Scientist: The target is a four helix bundle protein from Bdellovibrionota: MKSTKVYSDCYQAAIQIFHRTKSFPKALRPTLGRKIEEASLNCLLSVRKAGVTKASVRLRHLYSASESLDEIRTLIQFSRDMQALNVAGFSEITTLTKEIGKEIGGFIRFERKNAHPES

The starting minibinder is: SLDELFEELLSIDADGDTDEAIKIMQRLAEEIESIDDPDERYKYARMFFEAVMQVGEKFEDDEENSIYVSPDEDGYILIYGANNSVLVKLKV

Predicted structure:
Amino acid sequence: MKSTKVYSDCYQAAIQIFHRTKSFPKALRPTLGRKIEEASLNCLLSVRKAGVTKASVRLRHLYSASESLDEIRTLIQFSRDMQALNVAGFSEITTLTKEIGKEIGGFIRFERKNAHPES
Amino acid sequence: SLDELFEELLSIDADGDTDEAIKIMQRLAEEIESIDDPDERYKYARMFFEAVMQVGEKFEDDEENSIYVSPDEDGYILIYGANNSVLVKLKV
Repeated sequence: MKSTKVYSDCYQAAIQIFHRTKSFPKALRPTLGRKIEEASLNCLLSVRKAGVTKASVRLRHLYSASESLDEIRTLIQFSRDMQALNVAGFSEITTLTKEIGKEIGGFIRFERKNAHPES
Repeated sequence: SLDELFEELLSIDADGDTDEAIKIMQRLAEEIESIDDPDERYKYARMFFEAVMQVGEKFEDDEENSIYVSPDEDGYILIYGANNSVLVKLKV
């Protein structure tokens, strides 16, 4: 269940996001910081569900993870533009979200091929 | 035969010895890649993915012997070890 690479990467991304949001400006932490934190946990939990469900329903959870990842990317870019996230933090999280995106995409591609050959 | 290799892989209830599992995964990957029919190859690639997930679950509490499976966007199924090294690679 936790034996997918994407789960491991989402776990590390959540840790890094929570580490960085601790240092957000006081005015931004309860709004922007909280939203990024929530999106990172939603992505992690969606990926966990994809790893423990049958192939026939796994795709739904992967799409949910992809939506949460898109939210993380948007809010990380916004956090950088608001200077709540420094260059090092932005670079570190972006590297992780890029890898997670490739992994979710590969997972979706793999699962969609199975949805087509039968009937 | 592929069926015998899958049975051997899934029967590894080893006391934390992942080297044997990785060797079997490598043999499976090589045999599956040699299948000419794309539909048959994809069928066995899915069986491989599911089997590796089950094996990885057996070692999930052993940080040094962790096994992670990841399909990628280029049509590979990659098996990672604890240090993000790619241990096995299967082109689907």

Every structure and binding outcome here is computed, not measured.

Would proline in place of the binder's Ala45, phenylalanine in place of Val69 and arginine in place of Glu73 strengthen its grip?

Colleague: No, the predicted grip weakens. Phe69 keeps its backbone hydrogen bonds and adds packing against target Ser3 and Thr4, but binder Met53 loses its hydrogen bond to Ser3. Proline may strain helix 3, though no replacement is tested separately.

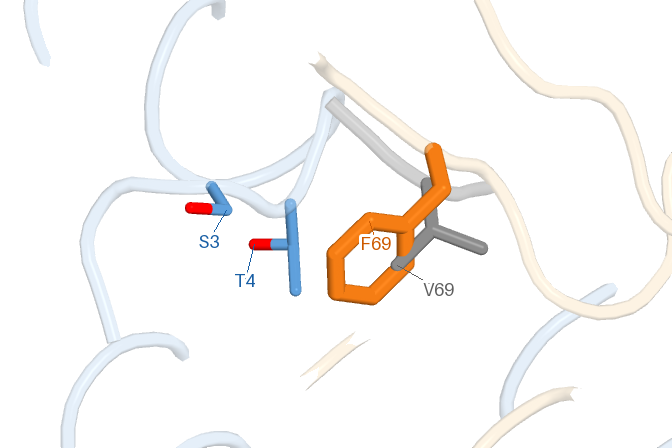
Phenylalanine replacing Val69 near Ser3 and Thr4, with the old side chain gray, the new orange and target residues blue. Only one of the repeated predictions is pictured each time, with dashes for its possible hydrogen bonds; the description keeps to bonds found in a majority of the models.

Scientist: Are tyrosines in place of Arg46 and Glu57, with asparagine in place of Glu73, deleterious?

Colleague: Yes, they are predicted to be, and no reliable pose emerges. Losing Arg46's salt bridge to target Glu111 and hydrogen bond to Asn114 might contribute, but the effects can't be separated. The starting design remains the current lead.

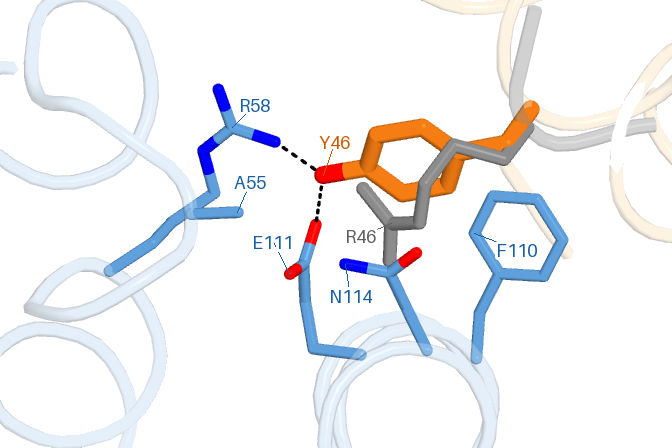
Tyrosine replacing Arg46 near target Arg58, Phe110, Glu111 and Asn114.

Scientist: How would you rate valine in place of Phe49?

Colleague: Beneficial, by prediction, so it becomes the current lead. In helix 3, phenylalanine lies against target Phe107 and Phe110, whereas valine reaches only Phe110. Binder Ala45 now also rests against Phe110, suggesting that less bulk lets the helix settle better.

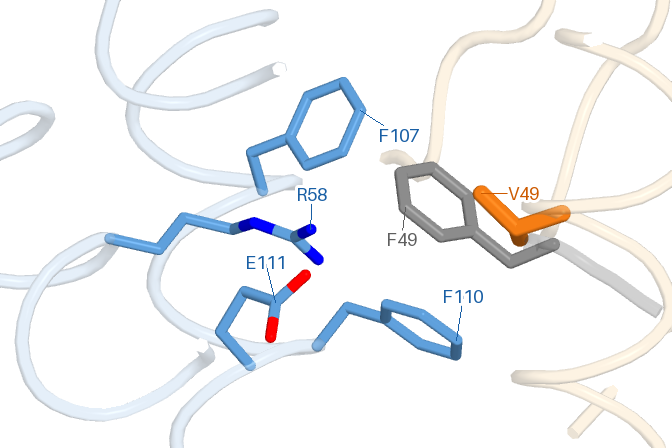
Valine replacing Phe49 near target Phe107 and Phe110.

Scientist: Does aspartate in place of Glu73 improve on that?

Colleague: No, it is a predicted regression. This loop residue keeps its backbone hydrogen bond to target Arg109 but trades packing against Gly105 for a hydrogen bond to the Gly106 backbone. The charge is unchanged, so glutamate's extra length may matter.

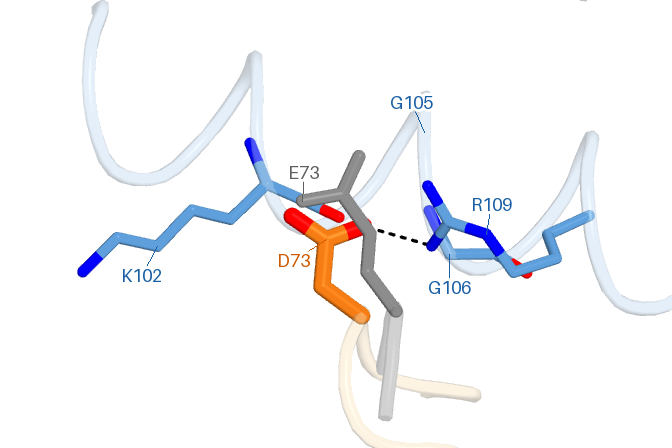
Aspartate replacing Glu73 near target Gly105, Gly106 and Arg109.

Scientist: Would tryptophan in place of Val49, threonine in place of Glu50 and glutamine in place of Tyr80 tighten the grip?

Colleague: No, modelled binding is far weaker, and the binder docks differently. Trp49 meets target Met82 and Thr50 hydrogen-bonds to Gln83. Gone are the old residues' contacts with target Phe110, Arg58 and Lys5, respectively. Tryptophan may be too large for the original site, but it isn't tested alone.

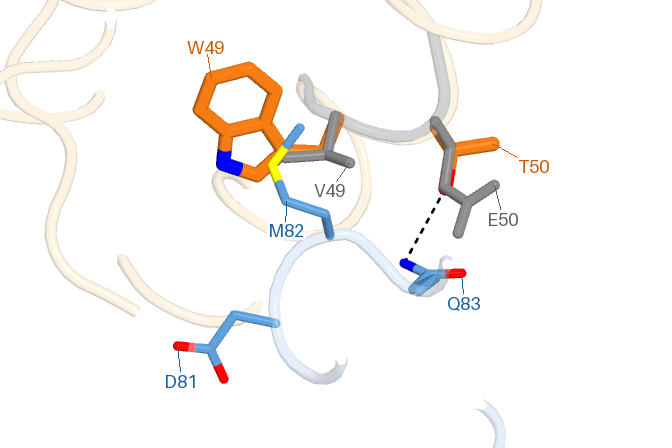
Tryptophan and threonine replacing Val49 and Glu50 near target Asp81, Met82 and Gln83, with the designs superimposed.

Scientist: Is isoleucine in place of Ala45 deleterious?

Colleague: Yes, severely so in the prediction, which finds no dependable pose. Alanine sits against target Phe110, and a larger, branched side chain probably has no room there.

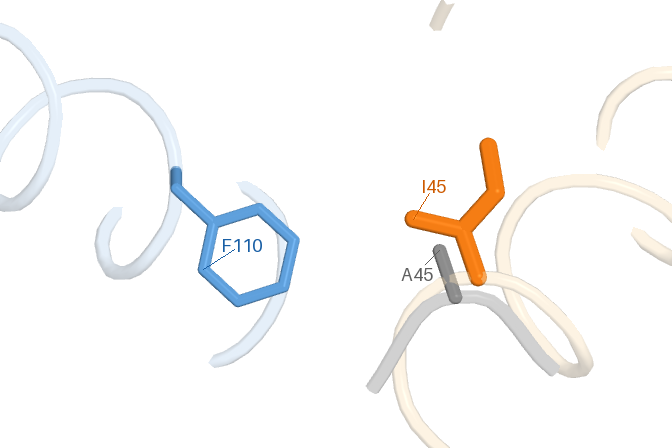
Isoleucine replacing Ala45 beside target Phe110.

Scientist: What is your rating of leucine in place of Tyr68?

Colleague: Most likely beneficial, as modelled, and this candidate becomes the current lead. On strand 1, leucine keeps tyrosine's packing against target Ser3, Thr4 and Lys5 but loses Ser8. Binder Arg46 loses both its salt bridge to Glu111 and its proximity to the like-charged Arg58. These changes don't clearly explain the gain.

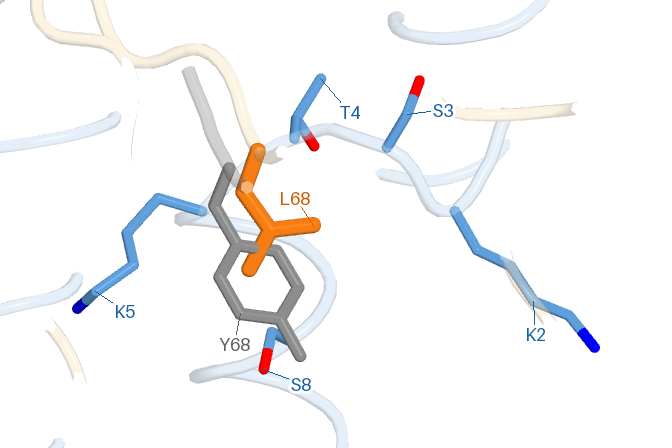
Leucine replacing Tyr68 near target Ser3, Thr4, Lys5 and Ser8.

Scientist: Is the candidate with glutamate in place of Val92 an improvement?

Colleague: No, it is a large predicted regression, without a trustworthy pose. Valine, at the binder's C-terminus, has no stable contact with the target, so lost contacts don't account for it.

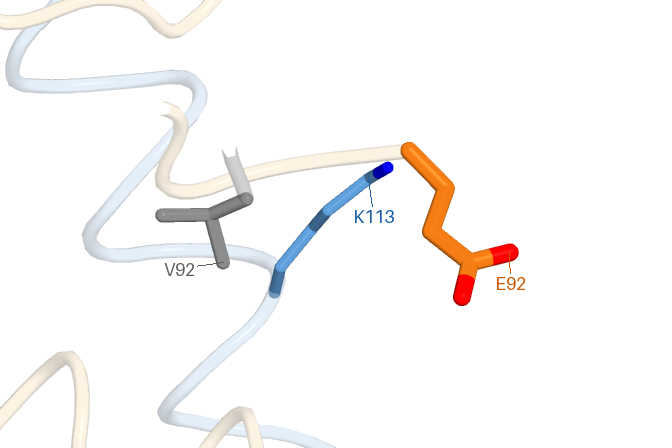
Glutamate replacing Val92 near target Lys113, with the designs superimposed.

Scientist: Would serine in place of Glu20, proline in place of Ala82 and glutamate in place of Val92 strengthen binding?

Colleague: No, predicted binding is much weaker, again with no convincing pose. None of the original residues consistently touches the target. Proline could disrupt strand 2, but Glu92 alone already gives a similar result.

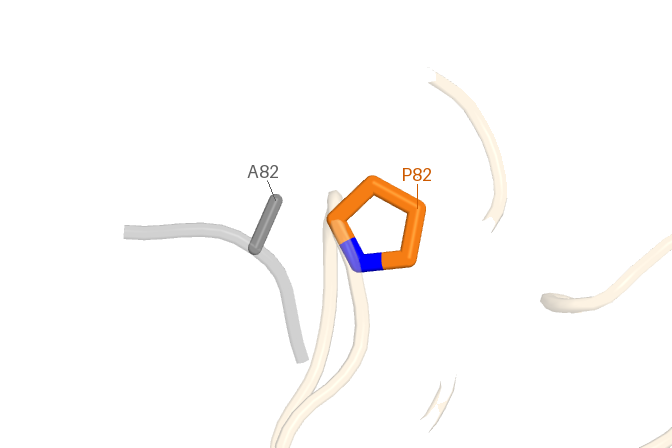
Proline replacing the binder's Ala82, with the designs superimposed.

Scientist: Does arginine in place of Ser66 harm binding?

Colleague: No, it is predicted to be neutral and isn't kept. The loop serine has no lasting target contact, and arginine only grazes target Lys2 and Ser8. Binder Asn84 gains packing against Lys5, to no evident benefit.

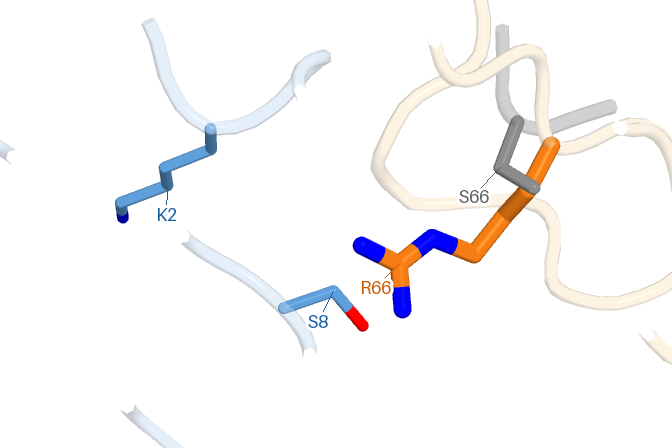
Arginine replacing Ser66 near target Lys2 and Ser8.

Scientist: How do you rate alanine in place of Val49?

Colleague: Neutral, according to the prediction, so valine stays. Alanine loses contact with target Phe110. Binder Arg46 regains its salt bridge to Glu111, while binder Glu50 loses its own to Arg58. Avoiding bulk at position 49 seems to matter more than touching Phe110.

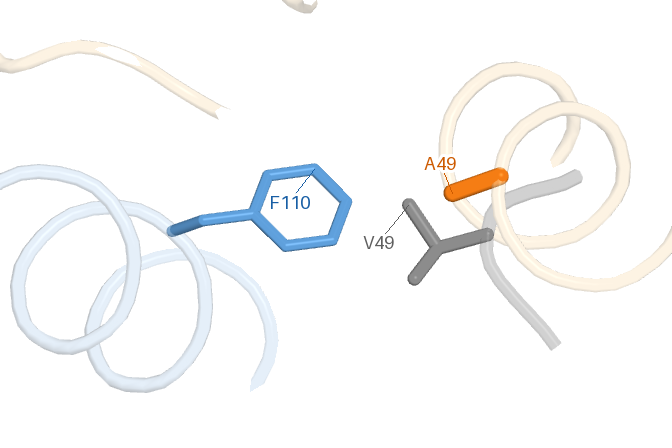
Alanine replacing Val49 near target Phe110.

Scientist: Does glutamate in place of Tyr80 represent an improvement?

Colleague: No, a predicted regression. On strand 2, both side chains lie against target Lys5, and glutamate even adds a salt bridge. Perhaps tyrosine's ring covers the lysine's hydrocarbon stem better, while an exposed charge pair barely repays the cost of shedding water.

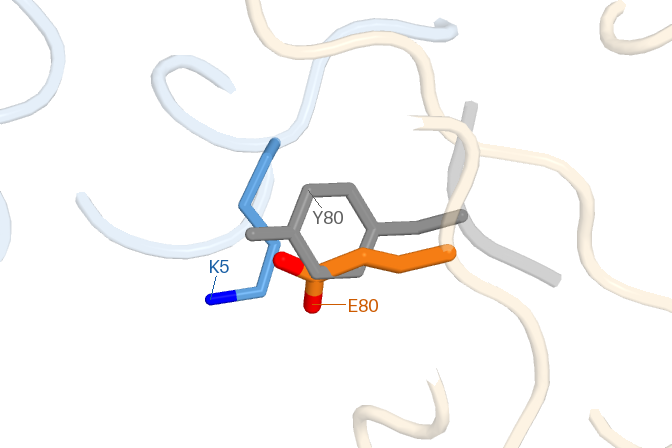
Glutamate replacing Tyr80 beside target Lys5.

Scientist: Would leucine in place of Ile67, lysine in place of Ser85 and glutamate in place of Val92 strengthen the grip?

Colleague: Yes, predicted binding strengthens, making this the current lead. Unlike valine, Glu92 forms salt bridges with target Arg109 and Lys113 and lies against Phe110. Binder Arg46 also pairs with Glu111 again. Leu67 only brushes target Ser3, as isoleucine does, and position 85 still makes no stable contact. Since Glu92 alone fares so badly, the gain appears to depend on the combination, for reasons the contacts don't reveal.

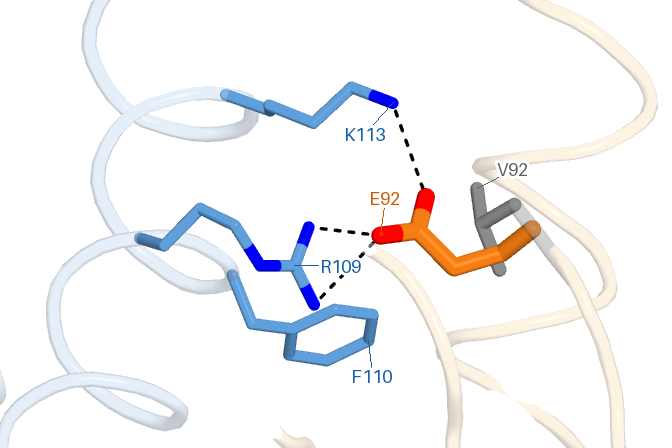
Glutamate replacing Val92 near target Arg109, Phe110 and Lys113.

Scientist: Is isoleucine in place of Leu68 deleterious?

Colleague: Yes, predicted binding weakens. Both residues touch target Ser3, Thr4 and Lys5, so the contacts offer no explanation. Isoleucine's branch near the backbone may fit less comfortably.

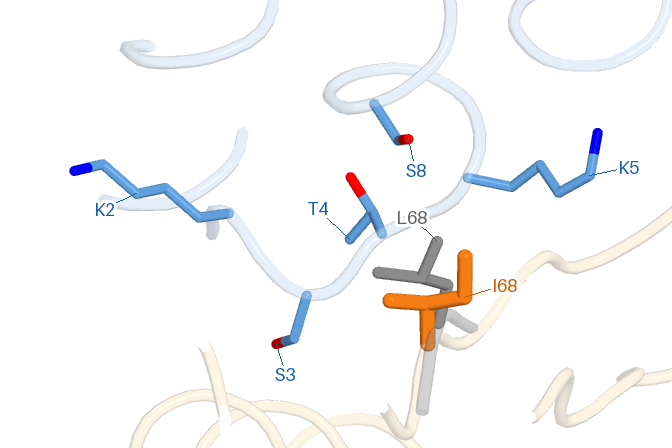
Isoleucine replacing Leu68 near target Ser3, Thr4 and Lys5.

Scientist: How would you rate alanine in place of Glu60?

Colleague: Neutral in the model, so it is dropped. The loop glutamate has no persistent target contact, while alanine rests against target Lys2. Binder Glu57 shifts its hydrogen bonding from Ser3 to the Lys2 backbone, apparently an even trade.

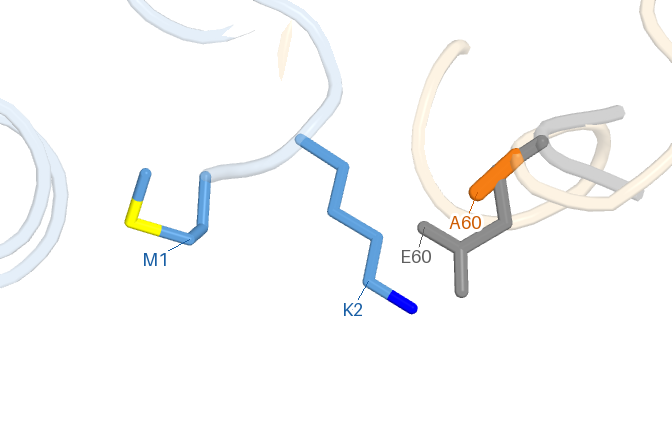
Alanine replacing Glu60 near target Met1 and Lys2.

Scientist: Is methionine in place of Tyr42 an improvement?

Colleague: No, predicted binding is neither better nor worse, and tyrosine stays. In helix 3, methionine preserves packing against target Phe110 and Lys113, but loses tyrosine's hydrogen bonds to the Phe110 and Asn114 backbones. Binder Arg46 also loses its salt bridge. Packing may be this position's main contribution.

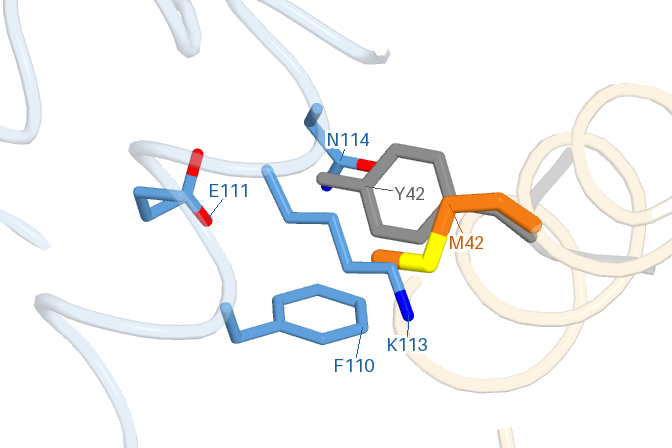
Methionine replacing Tyr42 near target Phe110, Lys113 and Asn114.

Scientist: Which design is best overall?

Colleague: The one carrying Val49, Leu67, Leu68, Lys85 and Glu92. It is predicted to bind far better than the start, with a confidently modelled interface. Its sequence is: SLDELFEELLSIDADGDTDEAIKIMQRLAEEIESIDDPDERYKYARMFVEAVMQVGEKFEDDEENSLLVSPDEDGYILIYGANNKVLVKLKE

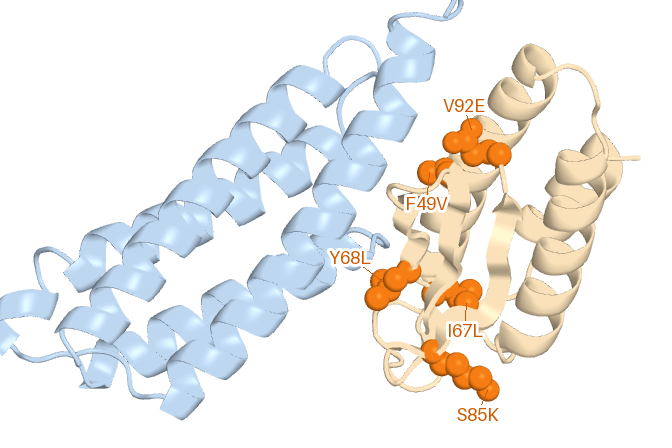
The final complex, with the target pale blue, the binder pale orange and side chains differing from the start as orange spheres.

Scientist: What does this target want from a binder?

Colleague: The predictions favor covering two patches. Target Phe110 is surrounded by binder Tyr42, Ala45, Arg46, Val49, Pro71, Ile77 and Glu92. Position 45 favors tiny alanine, 49 valine or alanine, and 42 a large side chain that packs well.

At the target's N-terminus, binder Val69 forms backbone hydrogen bonds with Ser3 and Lys5. Leucine at 68 outperforms tyrosine and isoleucine, and Tyr80 lies against Lys5.

Around these patches, binder Arg46 pairs with target Glu111 and binder Glu50 with Arg58, though neither salt bridge appears essential. Binder Glu92 pairs with Arg109 and Lys113, but helps only in the candidate that also carries Leu67 and Lys85.

The predictions argue against bulk at 45 or 49, shortening Glu73, and trading Tyr80's ring for a negative charge. An added contact does not by itself mean better predicted binding.